Substitutions in a minibinder against a Trebonia GNAT family N-acetyltransferase

Target, a GNAT family N-acetyltransferase from Trebonia: MEDVYPRDVAIRPVAENDRPTVAWLTTQLWGAPEVVVHDDVFHPAELPGFIAERAGRIAGLVTFEVRPGVLEIVTINALNLYQGIGTLLIEAVRAEAKRLGCHEVTLTTTNDNVGALRFYQRRGFRLAALRPGAVDRSRQHKPEIPRTGDFGIPLRDEIDLSCPV

Starting minibinder: MEEFIDRPFDLLGPQSIWLAMVIVKHGDEEKRQELKDFMREKGFSDEEYEILVELLEESEVFF

This is the structural model for those sequences.
Amino acid sequence: MEDVYPRDVAIRPVAENDRPTVAWLTTQLWGAPEVVVHDDVFHPAELPGFIAERAGRIAGLVTFEVRPGVLEIVTINALNLYQGIGTLLIEAVRAEAKRLGCHEVTLTTTNDNVGALRFYQRRGFRLAALRPGAVDRSRQHKPEIPRTGDFGIPLRDEIDLSCPV
Amino acid sequence: MEEFIDRPFDLLGPQSIWLAMVIVKHGDEEKRQELKDFMREKGFSDEEYEILVELLEESEVFF
Repeated sequence: MEDVYPRDVAIRPVAENDRPTVAWLTTQLWGAPEVVVHDDVFHPAELPGFIAERAGRIAGLVTFEVRPGVLEIVTINALNLYQGIGTLLIEAVRAEAKRLGCHEVTLTTTNDNVGALRFYQRRGFRLAALRPGAVDRSRQHKPEIPRTGDFGIPLRDEIDLSCPV
Repeated sequence: MEEFIDRPFDLLGPQSIWLAMVIVKHGDEEKRQELKDFMREKGFSDEEYEILVELLEESEVFF
């Protein structure tokens, strides 16, 4: 097994005493301590996850939910100041999925999220499903969902990506 | 290069660099100018500021 990760970075599981920091970070990144994905509400601070640390600083975080056979990534955040943080977090998630006997790692993103599509596909994920209009349908029940997303792209569709374990 | 770029934020608390990242990705021009002025006050050049912005702009923030 090759040791290919940034110098001075350690990956560790999220612990109970990290939960306030995870809630704070989620709020800074998305305006609330919860996130809404595929018509579900997640609270990242209540989920299992991994933290990438450097010099006493959180450099990255991934949170996930485990279901029978599947590990679903809920959030991933990585500062680009240190190369390879996102890769290390994905590797940790893949290893955890294997340890738990999951067949795949999945996530759901939206059609406007070009950054997520680039990030995951570069790291071994493939497009697995498209739900045209899923966000439009969710907006009928949750009108606060924005009509426009990243780069001014109309926010309309859900996209699942997956990576075999 | 990474070590010198995040040094200004060590004195403000271990997660303060995430606030800088939010300013870079979502802040208006006024907030970005405040960040630039902060880095100047810490002795960083405008070139070093531009490097920080470029790096933080590419940070992965997804759900």

All structures and effects described here were predicted by a model, not measured, and may not reflect real binding.

1. Binding was examined for D6E+Q15P+H26K, and the prediction was a loss relative to the starting design, which remained the reference. E6 kept the salt bridge to target R54 but lost the hydrogen bond to Y82, while K26 reached the backbone of target Q28. Q15P removed most packing on target W24, and proline, lacking an amide hydrogen, may also have disturbed binder helix 2.

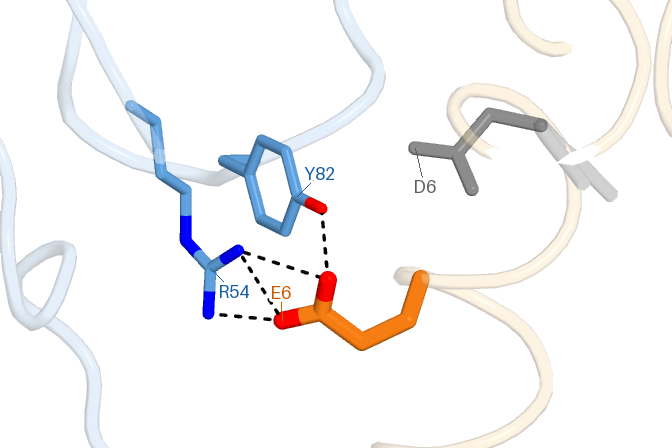
D6E beside target R54 and Y82, with the old binder overlaid on the new pose (old side chain gray, new orange, target residues blue). In every panel, a dashed line is a polar contact in that particular model; a bond that most other predictions lack is treated as absent in the text.

2. Following P14Q+H26K+F62H, the binder was predicted to bind more strongly, and this design became the reference. In helix 2, Q14 traded proline's packing on target R57 for packing on I58 and a hydrogen bond to its backbone, and K26 bonded to the backbone of target Q28. In the binder's strand, H62 preserved phenylalanine's contacts and added a hydrogen bond to target N113. Any of these polar contacts could have contributed.

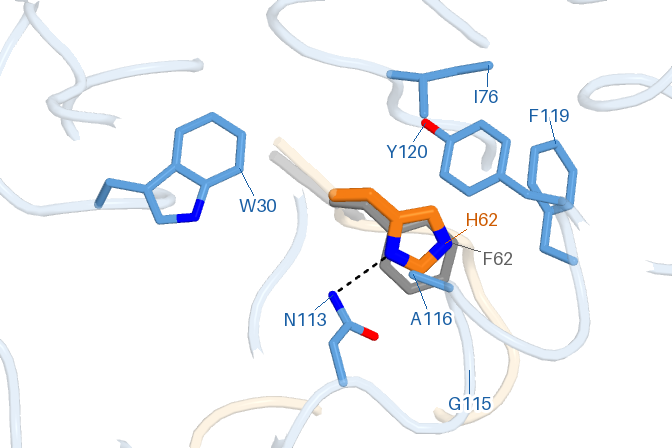
F62H among target I76, N113, G115, A116 and F119.

3. The prediction for D6E+F9W+Q15P was reduced binding. In helix 1, E6 formed salt bridges with target R54 and R57, and W9 took over the hydrogen bond to target Y82. P15 again made little contact with target W24, a plausible cost, although D6E was also shared with design 1.

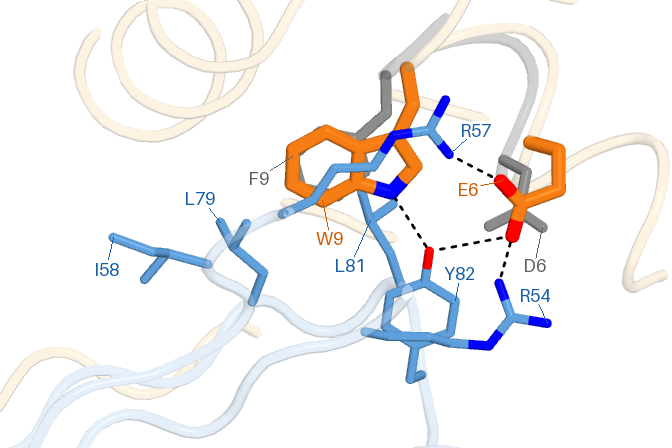
F9W and D6E near target R54, R57, L79, L81 and Y82.

4. According to the model, D10N+K26Y left binding essentially unaffected, and it was not retained. Neutral N10 gave up the salt bridge from helix 1 to target R57, and Y26 lost the hydrogen bond to target Q28. Either both contacts mattered little, or a new bond between the binder's F9 backbone and target R57 compensated.

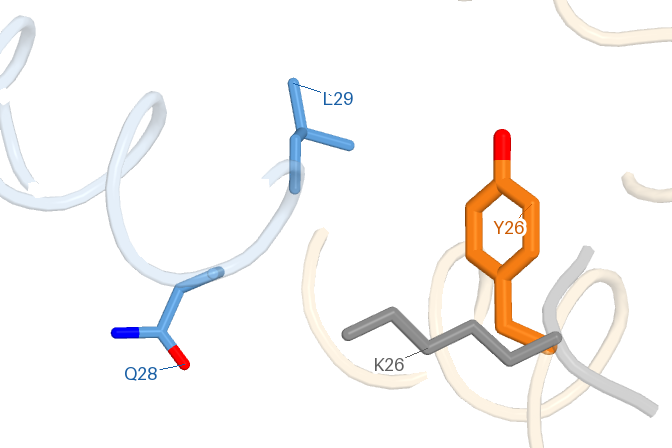
K26Y beside target Q28 and L29.

5. For D6E+Q14D+E60D, the computed result was a large loss of binding relative to the reference. D14 gained a salt bridge to target R57 but gave up glutamine's contacts with I58, and E6 lost the bond to target Y82. In the strand, D60 kept its contacts with target A78 and F119. The new charge pair may have been a poor replacement for bonding to the target backbone.

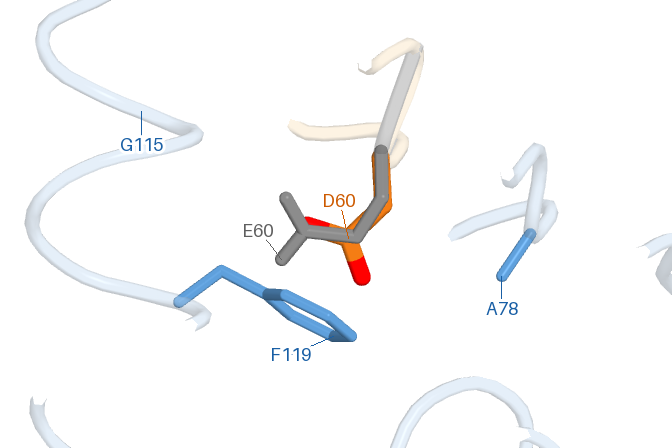
E60D beside target A78, G115 and F119.

6. Following F9W+Q15P, the binder was expected to bind far more weakly. W9 packed on target R57, A59 and L79 but, unlike F9, not on L81 or Y82. P15 scarcely reached target W24, and binder E58 lost its salt bridge to target R118. Since design 3 had fared less badly, D6E was unlikely to have caused that earlier loss.

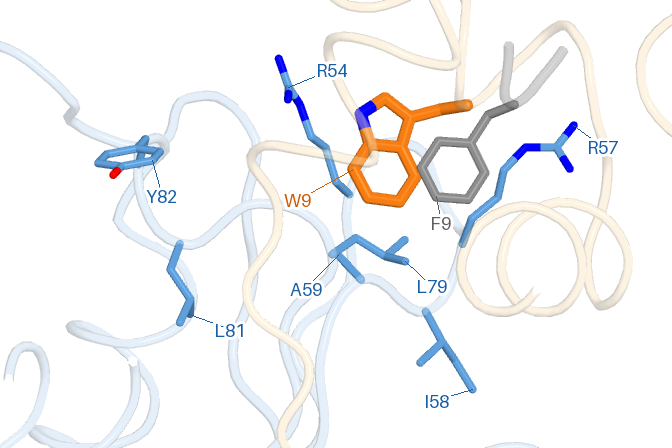
F9W near target R57, A59, L79, L81 and Y82.

7. P8L was predicted to enhance binding and was carried into the reference. Neither residue at this helix 1 position made lasting contact with the target. Elsewhere, binder D6 gained a salt bridge to target R57 while other contacts lapsed, so the interface offered no clear explanation. Replacing proline with helix-favoring leucine may have steadied the helix.

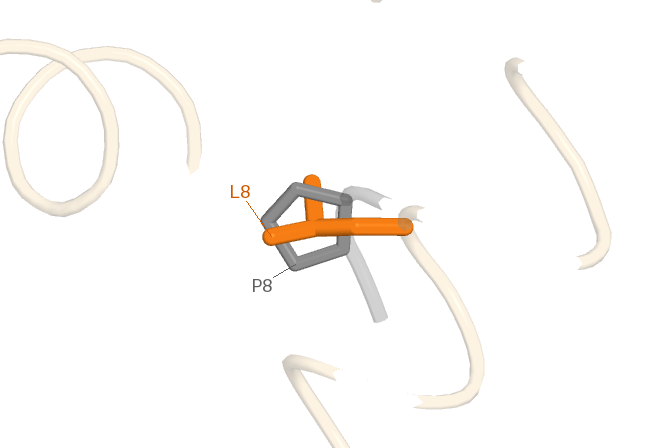
P8L, with no target residue near enough to be drawn.

8. In the model, F9L+I51G greatly decreased binding. The smaller L9 still touched target R57 but no longer reached L81 or Y82, suggesting that this surface suits a broad aromatic ring. Binder position 51 lay outside the interface, although flexible glycine could have destabilized helix 4.

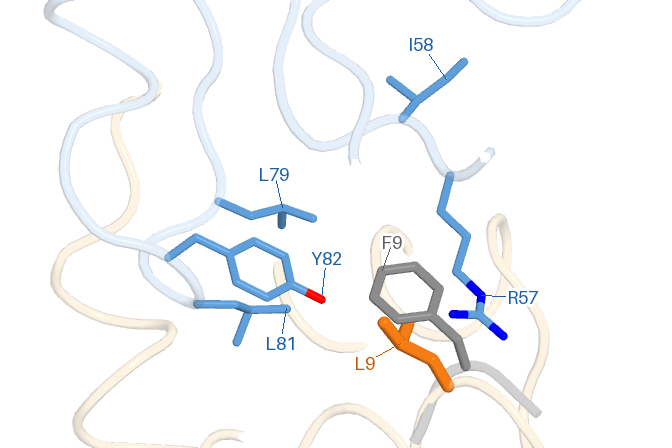
F9L near target R57, L81 and Y82.

9. When binding was computed for E60A, the result was near parity, and the reference was kept. Alanine preserved backbone pairing with target A78 and packing on F119, so the glutamate side chain appeared dispensable. Nearby, the hydrogen bond to target N113 passed from binder H62 to the backbone of binder V61.

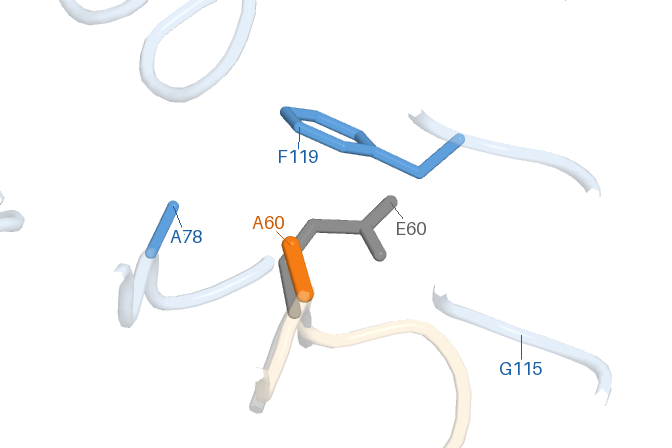
E60A beside target A78, G115 and F119.

10. After Q14M+I17A+E54D, predicted binding was much weaker. M14 still packed on target I58 but had no side-chain amide to bond with its backbone. A17 reduced an already marginal contact, and binder position 54 stayed off the interface. Binder L55 and E58, in helix 4, also lost contacts with target N80, so the cost could not be assigned to one substitution.

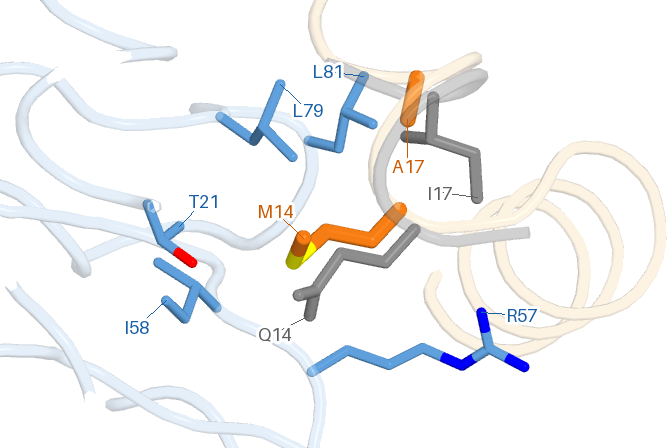
Q14M and I17A near target R57, I58, L79 and L81.

11. The prediction for E58P was sharply reduced binding. Glutamate at this helix 4 position had packed on target N80 and formed a salt bridge with R118, whereas proline only grazed N80. The binder shifted, and its S59 lost contact with target L79 and N80. Both the missing charge and proline's constrained backbone probably contributed.

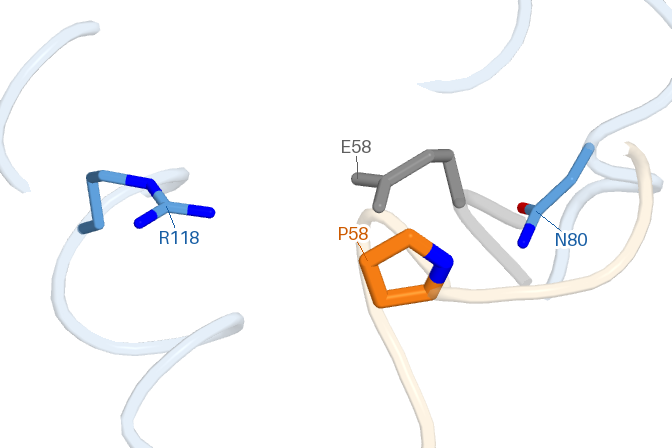
E58P beside target N80 and R118.

12. According to the model, Q15V+L55F decreased binding. V15 still packed on target W24, and F55 kept leucine's backbone hydrogen bond to target N80 and its packing on L81. The contacts did not explain the loss, though valine is generally less suited to helices than glutamine.

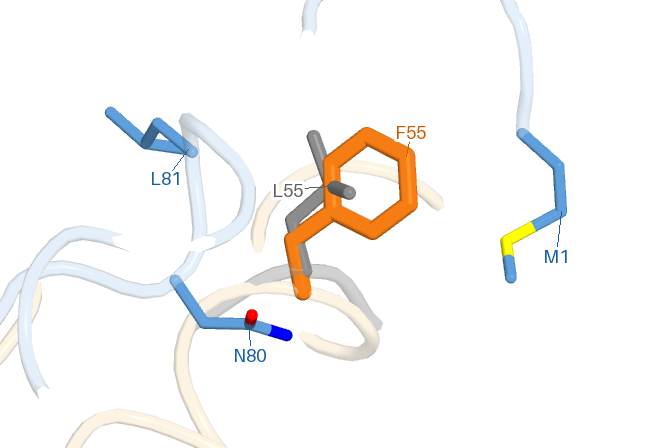
L55F near target M1, N80 and L81.

13. Binding of the F63H variant was predicted to be about level with the reference, which stayed unchanged. At the binder's C terminus, histidine kept packing on target W30 and V37 but lost T75, and its backbone hydrogen bond moved from target T109 to Y120. Either ring seemed acceptable there.

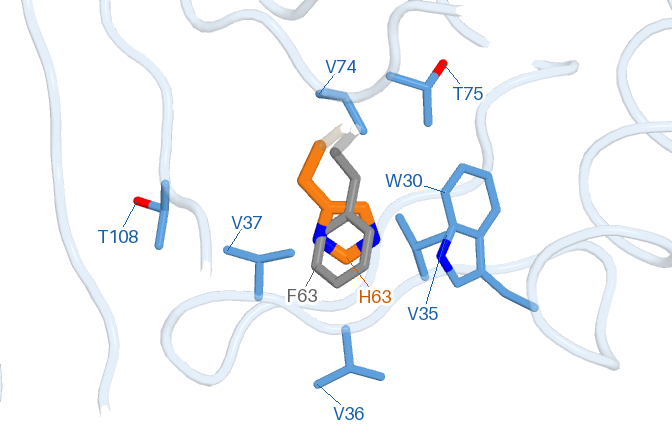
F63H near target W30, V37 and T75.

14. Following Q14P+K26S+H62F, the binder was expected to bind more weakly. P14 and S26 had no lasting target contacts, and F62 packed as histidine had but could not hydrogen-bond to target N113. This near reversal of design 2 supported the value of those substitutions as a group, without separating them.

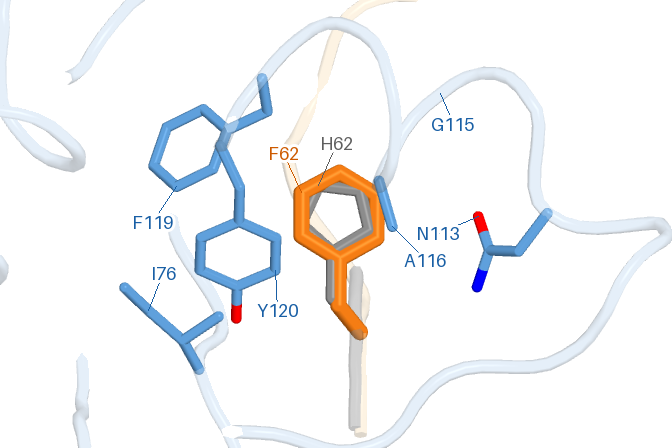
H62F among target I76, N113, F119 and Y120.

15. F9W+V61M was predicted to enhance binding, and this design became the reference. W9 kept phenylalanine's contacts and added packing on target L79 and a hydrogen bond to Y82, consistent with indole's larger surface and NH group. In the strand, the longer M61 reached target W30 as well as L29. Neither substitution was isolated, but the gain pointed to Q15P as the likelier liability in designs 3 and 6.

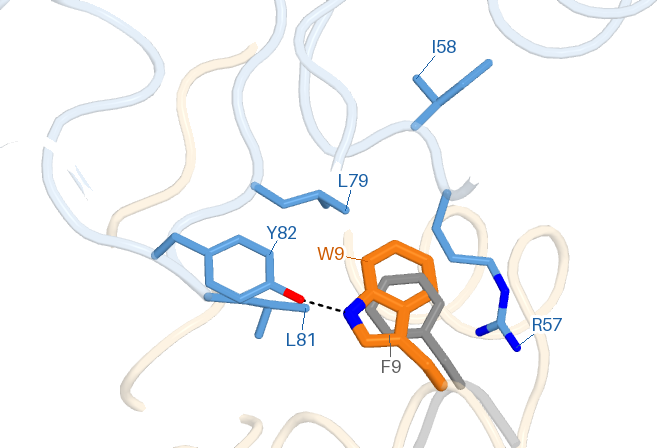
F9W among target R57, L79, L81 and Y82.

16. In the model, E60D+M61V decreased binding. D60 kept backbone pairing with target A78 but no longer packed on it, while V61 still touched target L29 and W30. These contacts explained little, as E60A had lost the same packing without penalty. Aspartate's low strand propensity or valine's shorter reach may have been responsible.

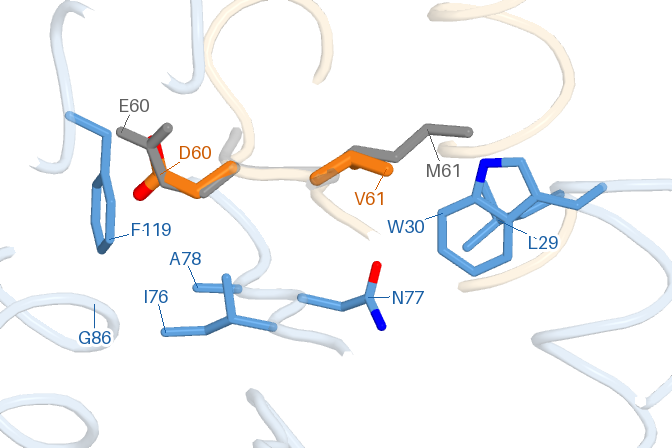
E60D and M61V near target L29, W30, A78 and F119.

Design 15 was the best overall, carrying P8L+F9W+P14Q+H26K+V61M+F62H. It was predicted to bind far better than the starting design, with a confidently modelled interface.

Final sequence: MEEFIDRLWDLLGQQSIWLAMVIVKKGDEEKRQELKDFMREKGFSDEEYEILVELLEESEMHF

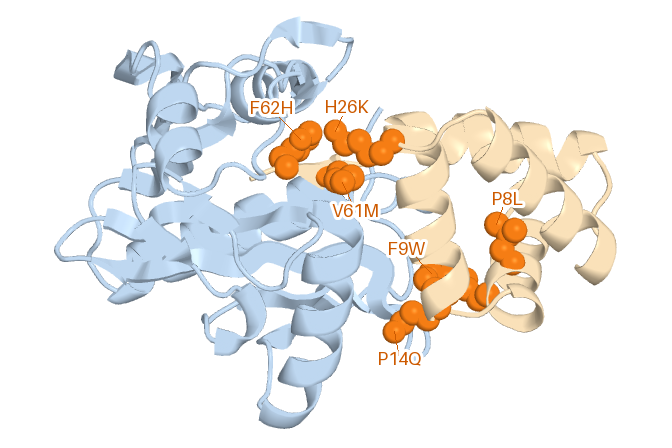
The final complex, with the target pale blue, the binder pale orange and side chains that differ from the start as orange spheres.

The predictions favored a binder that covered target L79, L81 and Y82 with nonpolar side chains, including a large aromatic at binder position 9. Binder W18, never varied, packed broadly between target L25 and L79 and, like Q14, hydrogen-bonded to the backbone of target I58. The binder's strand paired with target A78 and I76 through the backbones of positions 60 and 62. It did best with glutamate or alanine at 60, methionine at 61, a hydrogen-bonding ring at 62 and a ring at 63. Elsewhere in the binder, the model favored leucine over proline at 8, glutamine at 15 against target W24, and glutamate at 58 facing target R118, while charges at 10 and 26 appeared dispensable. The clearest feature to avoid was proline at binder position 58. On the evidence of combined substitutions only, the predictions also disfavored proline at 15, leucine at 9, glycine at 51, aspartate at 60 and replacement of Q14.